The binder covered a patch of strands and loops on a bacterial N-acetylmuramoyl-L-alanine amidase, where aliphatic side chains and accessible backbone groups lay among aromatic rings and several arginines. All structures and outcomes here were computed by modelling and scoring each complex, and none was measured.

Target sequence: MMNHSKAVLWTVFGLLGWAFVAPTPSYAGQADVVGVEARKSSDATYRFSVTVSHADTGWDHYADAWQVIGPDGAVLGERILAHPHVNEQPFTRSLSGVGIPNGITSVTVRARDLVHGFGGQEIAIDLPEKIGDVATAP

Starting binder, an 84-residue minibinder: MSKRETFREALNKFIEIFESMKYKSAEVLKNIKKTEEALKNPNASENSLKELALKAIQLAKHHGNPEQKKLADEVYDKYLKKDD

Structure prediction before any mutation:
């Protein structure tokens, strides 16, 4: 019976260890896309202006890119976010010359953070139909 | 100096920083290869050159020693900040 007490103590220690070492990734927040503007620049190219929100803390944890994703999951464009924006949230960066084949009428924009990758808020946007037209989402 | 020339100069500076690293990660080697290919292409777009340079600053900040990080910041401030 004393051996059961010792085993219980070790079991409790192990359970507490598991519970406390697990980070809370949802607490750290994922990079959210909170605004998208798409302008048709030519027959098959677009300019995107994308607004991202993320609790950047520095070079160890920041939003490091956003991507334009086609309906088949292909990455049609990627904007590298060169540095942390600790005090400049939310923030907007643009990417010109994004090639999107004419058969694609809608895309999804997603953001990546260095720690959690993707998985924050994404925005789907219907592409403008005429050269010079602008679409916004939400 | 044109934007193309500015971005090409930044890329040459980042190559120098990366070549000074004792150990080069796979991501650094990939950026070097893409940069060398882009620098050989007289028709490489301004956007492609800029995106390679923006990636290079990230890689230098993630993998560089303190001197290499400082040099990367100087390249960003001089060549990229205005257009980022």
């Amino acid at each position: 019976m004393m051996n059961h007490s010792k085993a219980v103590l070790w079991t409790v220690f192990g359970l507490l260890g598991w519970a406390f070492v697990a980070p809370t990734p949802s607490y750290a927040g994922q990079a959210d896309v909170v605004g998208v503007e798409a302008r048709k620049s030519s027959d098959a190219t677009y300019r995107f202006s994308v607004t991202v929100s993320h609790a950047d803390t520095g070079w160890d944890h920041y939003a490091d890119a956003w991507q334009v994703i086609g309906p088949d999951g292909a990455v049609l464009g990627e904007r590298i976010l060169a540095h942390p924006h600790v005090n400049e949230q939310p923030f907007t960066r643009s990417l010109s010359g994004v090639g999107i084949p004419n058969g694609i009428t809608s895309v999804t924009v997603r953001a990546r953070d260095l720690v959690h990758g993707f998985g924050g808020q994404e925005i789907a946007i219907d592409l403008p139909e005429k050269i010079g037209d602008v679409a916004t989402a939400p | 100096m044109s934007k193309r020339e500015t971005f090409r100069e930044a890329l040459n500076k980042f190559i120098e920083i990366f070549e000074s690293m004792k150990y080069k990660s796979a991501e650094v080697l990939k950026n070097i290869k893409k940069t060398e290919e882009a620098l050989k292409n007289p028709n490489a777009s301004e956007n492609s050159l800029k995106e390679l340079a923006l990636k290079a600053i990230q890689l230098a900040k993630h993998h560089g020693n303190p001197e290499q990080k400082k040099l990367a910041d100087e390249v960003y401030d001089k060549y990229l900040k205005k257009d980022d």

Helix 3 of the binder supplied most of the interface, with help from helix 4 and the C-terminal loop. Each mutant was made from the best design so far, called the parent, and compared with it.

His62Val + Tyr76Leu replaced two binder rings. His62, on helix 3, had hydrogen-bonded to the target's Tyr62 and rested against it and Leu114, while Tyr76, on helix 4, had packed and hydrogen-bonded with the target's His83. The mutant scored far below the parent. It could not be placed reliably on the target. Neither new side chain could hydrogen-bond, which may have mattered, but their effects could not be separated.

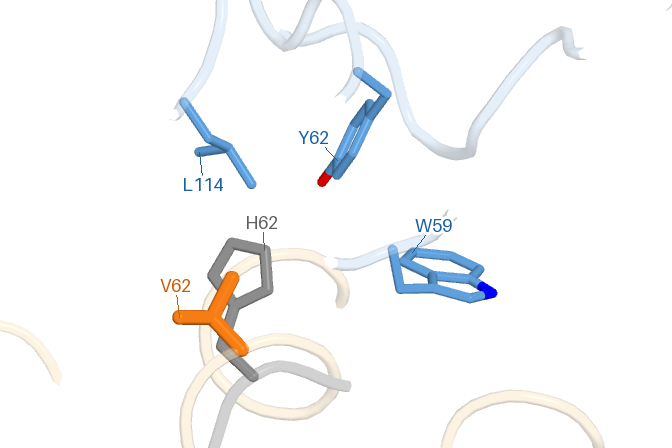
His62Val near target Trp59, Tyr62 and Leu114, with the old side chain gray, the new one orange and target residues blue. Here and below, any dashes link polar atoms that lie close in one sampled model; only those that persist from model to model count as bonds in the text.

Gln58Tyr changed a helix 3 residue that had hydrogen-bonded to the backbone of target Asp64 and Leu81 and lain against Ile80 and Ala82. The result was a large predicted loss, with no dependable model of the complex. A bulky phenol probably could not reproduce the way an amide bridged those backbone groups.

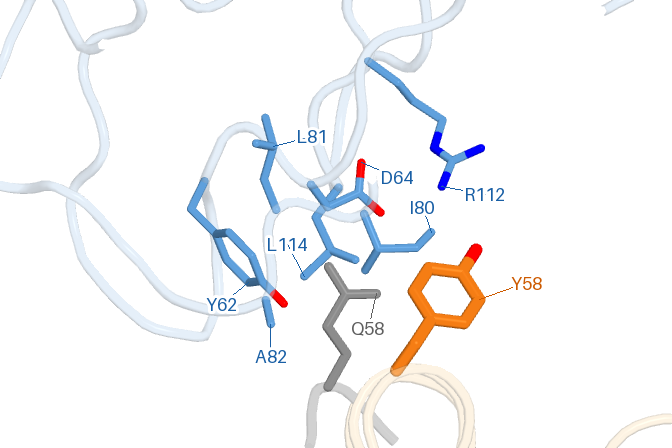
Gln58Tyr among target Asp64, Ile80, Leu81 and Ala82.

Glu51Gln removed a charge from helix 3. The glutamate had leaned on target Arg79 and Leu95, with a salt bridge to Arg79 and a hydrogen bond to the Ile80 backbone. The calculation strongly favored this mutant, and it became the parent. Gln51 kept the packing and the backbone bond without the salt bridge, while binder Gln58 lost touch with target Ala82. The contacts alone did not explain the gain. Possibly a neutral amide, cheaper to bury and able to donate a hydrogen bond, suited the nearby backbone better.

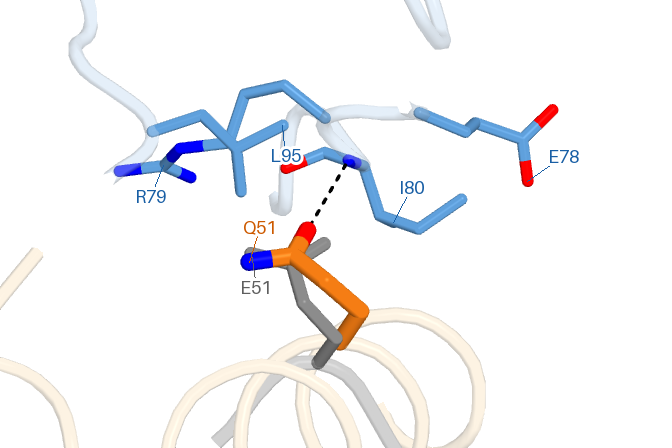
Glu51Gln beside target Glu78, Arg79, Ile80 and Leu95.

Gln51Asp + Leu54Met altered that same backbone-bonding glutamine and the leucine one turn along, which had sat on target Ile80 and Ala82. By the score, the pair was far inferior to the parent. Met54 retained the leucine's partners, but Asp51 only grazed target Glu78 and Ile80, and binder Lys55 came off Ile80. Aspartate was likely too short to do the glutamine's job, although a cost from methionine could not be excluded.

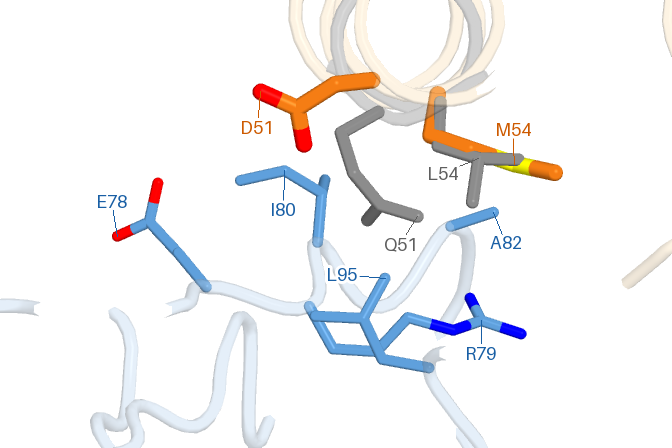
Gln51Asp + Leu54Met with target Glu78, Arg79, Ile80, Ala82 and Leu95.

Asn47Gln lengthened a helix 3 side chain that touched target Leu95 in the parent. The score was essentially unchanged, so Asn47 stayed. Gln47 still met Leu95 and added a hydrogen bond to target Ser96, and binder Gln58 regained target Ala82. A bond at the rim may have done little more than replace one to water.

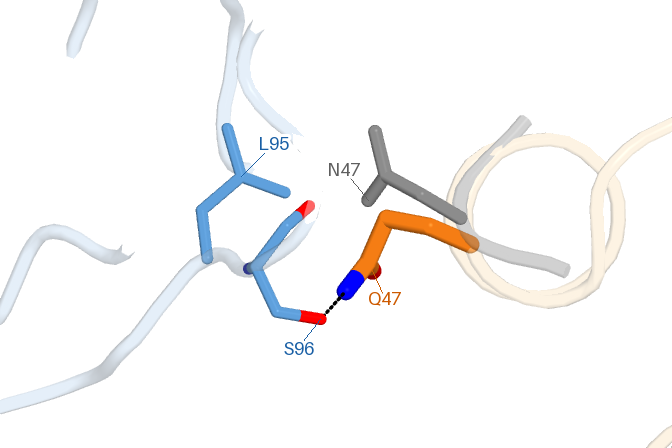
Asn47Gln next to target Leu95 and Ser96.

Leu54Val + Lys61Ala shortened two helix 3 residues, the leucine over target Ile80 and Ala82 and the lysine along target Trp59. This was computed to be highly unfavorable. Val54 reached only Ile80, and Ala61 met Trp59 and Tyr62 as the binder shifted on the target. Binder Ile57 and Gln58 picked up contacts, but Gln51 lost its hold on target Arg79 and the Ile80 backbone. The smaller side chains may have let the helix settle in a less suitable position.

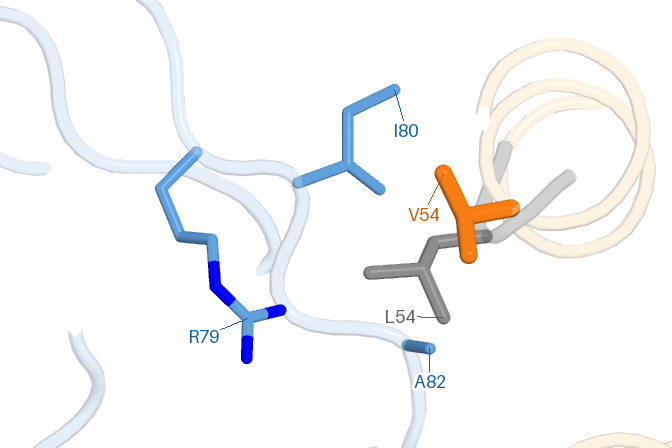
Leu54Val with target Arg79, Ile80 and Ala82.

Leu54Arg + Gln58Phe enlarged two binder residues that had shared target Ile80, with the glutamine also bonding to the Asp64 and Leu81 backbone. The mutant was heavily disfavored by the calculation, and no trustworthy binding arrangement emerged. Plausible causes were a positive charge near target Arg79 and a ring incapable of the amide's hydrogen bonds.

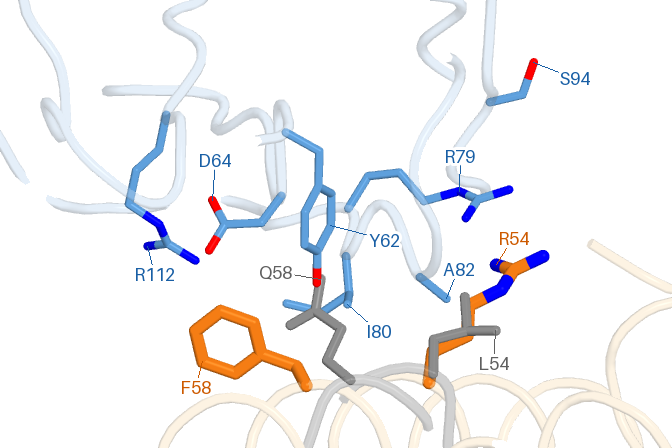
Leu54Arg + Gln58Phe among target Asp64, Arg79, Ile80 and Ala82.

Lys55Glu + Gln58Asp put two acids on helix 3. Lys55 had rested on target Ile80 near the like-charged Arg112, and Gln58 had bridged the target backbone. A large predicted loss followed, and the binder's placement was uncertain. Any relief of repulsion at position 55 was apparently outweighed, perhaps because a short carboxylate at 58 could not donate a hydrogen bond.

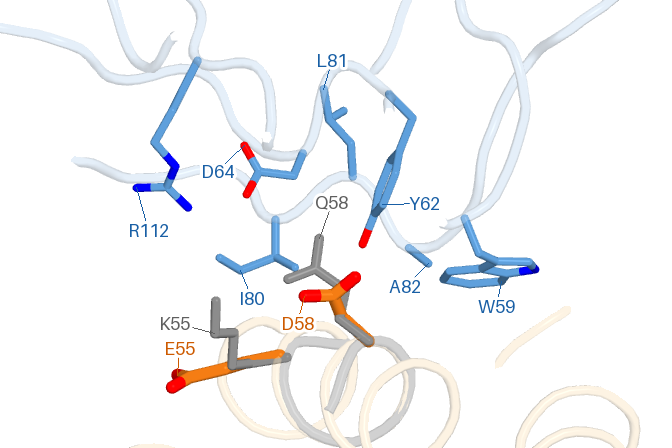
Lys55Glu + Gln58Asp laid onto the parent's pose, near target Asp64, Ile80, Leu81 and Arg112.

Asn47Glu + Lys61His changed opposite ends of the helix 3 contact face, where the asparagine had touched target Leu95 and the lysine target Trp59. This mutant scored above the parent, and both substitutions were carried forward alongside Gln51. Glu47 fitted against target Leu95 and Ser96 and hydrogen-bonded to the Ser96 backbone, while His61 both packed and hydrogen-bonded with Trp59. Binder Gln58 also recovered target Ala82, and binder Asp84 gained a salt bridge to target Arg93. Better anchoring at either end could have explained the predicted gain, but neither substitution was tested alone.

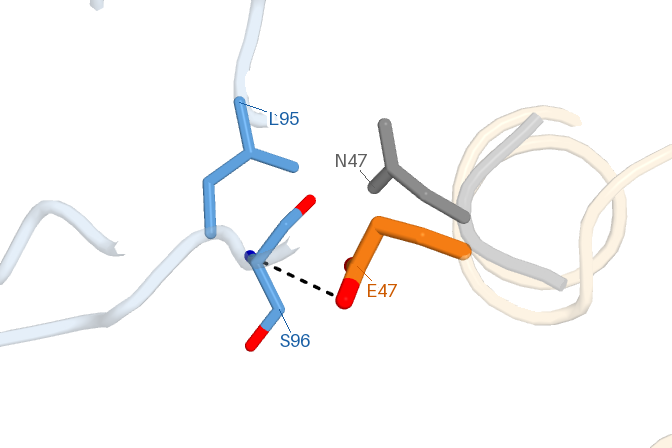
Asn47Glu beside target Leu95 and Ser96.

His62Arg exchanged the binder histidine that had hydrogen-bonded to target Tyr62 and nestled against it and Leu114. The calculation rated it about level with the parent, which was retained. Arg62 merely brushed Leu114, suggesting that the histidine's contacts were dispensable or that arginine compensated in some unseen way.

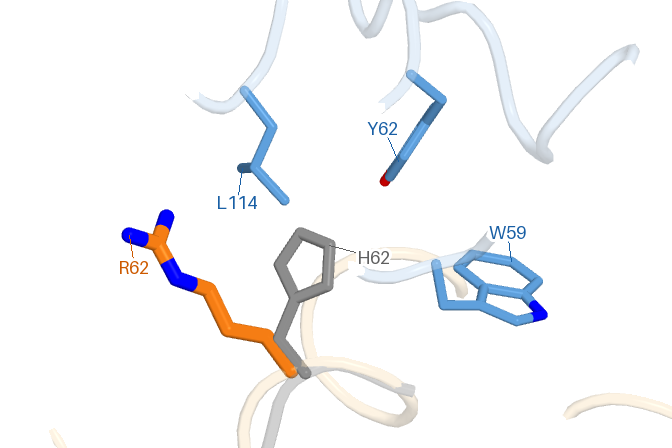
His62Arg near target Trp59, Tyr62 and Leu114.

Leu54Glu placed an acid where the binder's leucine had covered target Ile80 and Ala82. It fell far below the parent in score. Glu54 kept both neighbours and even formed a salt bridge with target Arg79, and binder Asp84 gained a hydrogen bond to target His83. However, binder Glu47 and Gln58 parted from target Ser96 and Ala82, respectively. Holding a carboxylate against nonpolar side chains probably cost more than the ion pair returned.

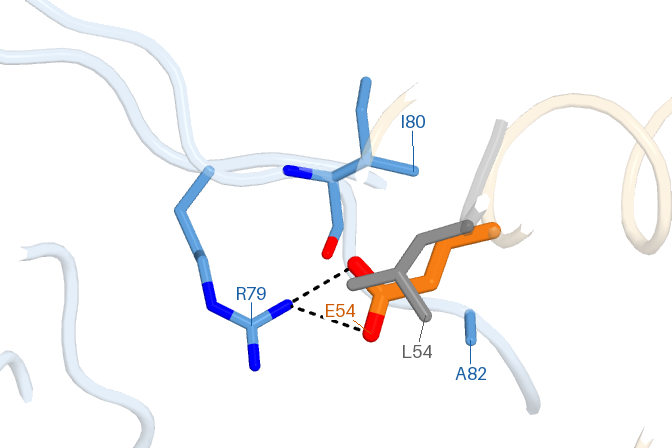
Leu54Glu with target Arg79, Ile80 and Ala82.

Leu54Asn + Gln58Trp replaced both binder residues covering target Ile80 and Ala82, including the amide bonded to the Asp64 and Leu81 backbone. The combination was computed to be strongly unfavorable. Asn54 bonded to the Ile80 backbone and Trp58 to Asp64, and both touched Ile80, but the Leu81 bond was gone. Binder Gln51 also left target Arg79, and binder His62 lost its bond to target Tyr62. The new contacts seemingly could not make up for the original fit.

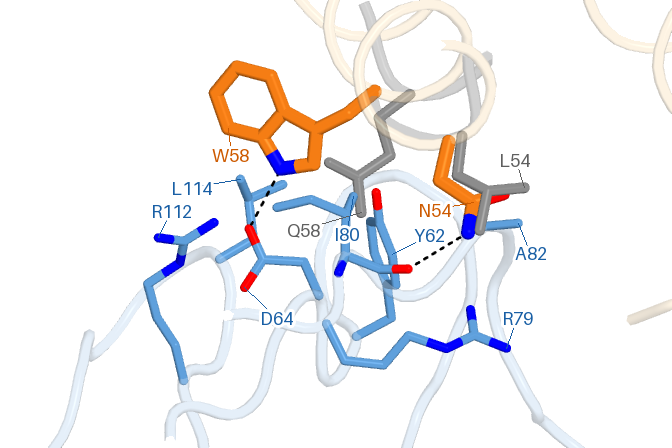
Leu54Asn + Gln58Trp among target Tyr62, Asp64, Arg79, Ile80 and Ala82.

Leu54Gln + His62Gly swapped the leucine on target Ile80 and Ala82 for an amide and removed the side chain that had met target Tyr62 and Leu114. The mutant was inferior by the score. Gln54 preserved the packing and hydrogen-bonded to target Arg79, whereas Gly62 made no lasting contact. Binder Glu47 lost target Ser96, and binder Gln51 lost Arg79. Polarity over a nonpolar patch and glycine's tendency to loosen a helix could each have contributed.

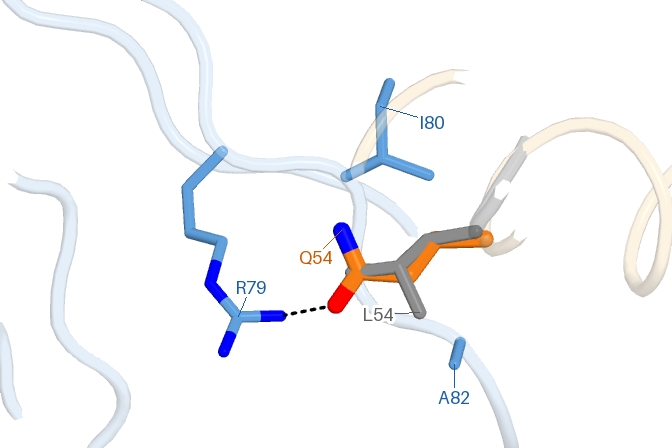
Leu54Gln beside target Arg79, Ile80 and Ala82.

Gln51Trp set an indole where the binder's glutamine had lain on target Arg79 and Leu95 and bonded to the Ile80 backbone. The predicted loss was large. Trp51 leaned on Glu78 and Ile80 instead, without the backbone bond, and binder Glu47 lost both target Leu95 and its bond to Ser96. The ring was probably too bulky for the glutamine's place.

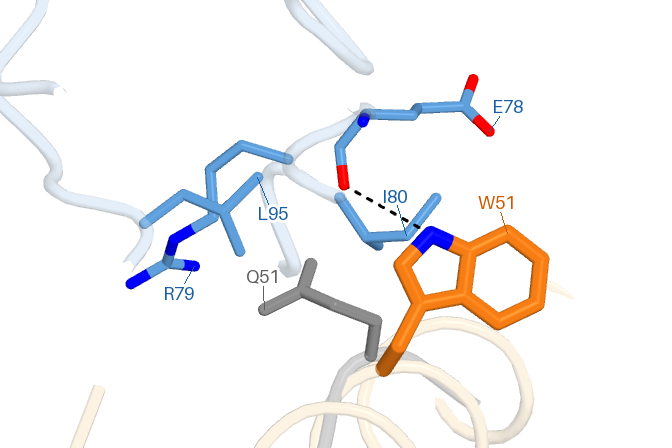
Gln51Trp with target Glu78, Arg79, Ile80 and Leu95.

Gln51Val put a small, branched side chain at the same site between target Arg79, Leu95 and the Ile80 backbone. It was strongly disfavored by the calculation. Val51 hardly reached Ile80, binder Lys55 slipped off that residue, and binder Glu47 again lost Leu95 and the Ser96 bond. Together with the other variants here, this suggested that position 51 needed both the length and the neutral amide of glutamine.

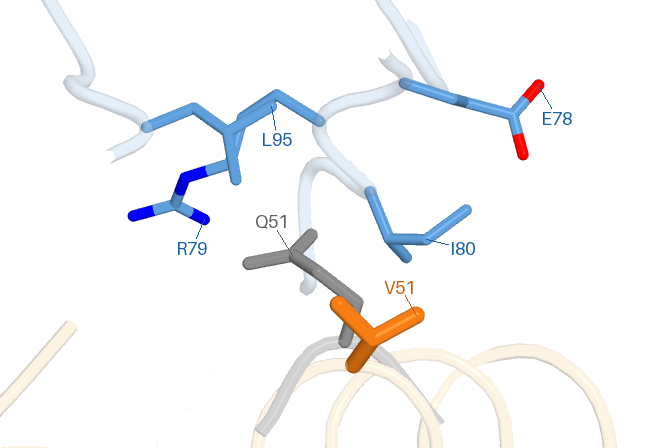
Gln51Val near target Glu78, Arg79, Ile80 and Leu95.

Glu47Leu replaced the binder acid that had contacted target Leu95 and Ser96 and bonded to the Ser96 backbone. It scored below the parent. Leu47 settled against target Leu95 and Gly97 with no hydrogen bond. Farther away, binder Leu54 and Gln58 lost target Ala82, and binder Asp84 lost its salt bridge to target Arg93. The glutamate may therefore have helped to seat the rest of the interface.

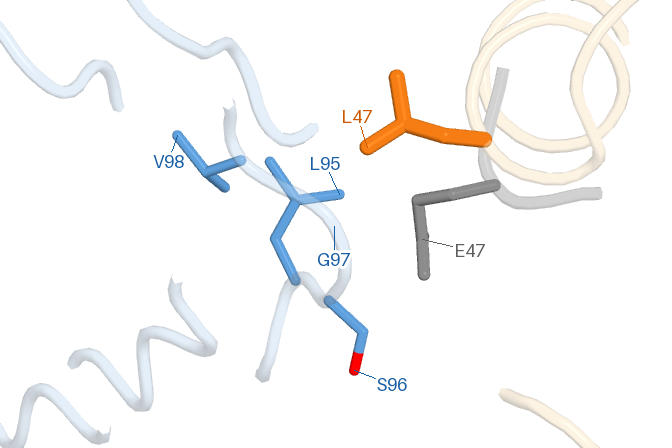
Glu47Leu alongside target Leu95, Ser96, Gly97 and Val98.

The best design overall carried Asn47Glu + Glu51Gln + Lys61His. It scored far above the start, and its interface was predicted with confidence.

Final sequence: MSKRETFREALNKFIEIFESMKYKSAEVLKNIKKTEEALKNPNASEESLKQLALKAIQLAHHHGNPEQKKLADEVYDKYLKKDD

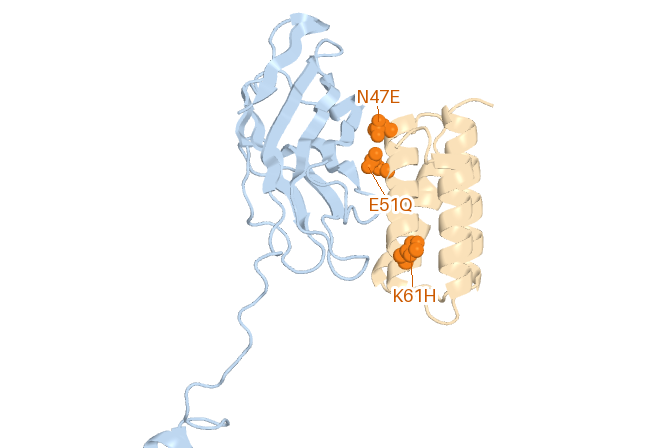
The whole final complex, with the target pale blue, the binder pale orange and the side chains that differ from the start as orange spheres.

For this target, the predictions favored a helix presenting two neutral amides with a hydrophobic residue between them. Binder Gln51 bonded to the target's Ile80 backbone, binder Leu54 covered target Ile80 and Ala82, and binder Gln58 bridged the target backbone at Asp64 and Leu81. Flanking that core, the binder's Glu47 and His61 were favored as a pair, adding hydrogen bonds to the target's Ser96 backbone and Trp59. Binder position 62 tolerated arginine. The binder's Lys55 and Tyr76 were changed only in double mutants, so their own importance remained open.

The calculation disfavored shorter or bulkier residues at binder position 51, a charge at 54, aromatic rings at 58 and leucine at 47. Salt bridges to target Arg79 were a poor guide, since glutamate formed one from both 51 and 54 yet scored far below glutamine at the former and leucine at the latter.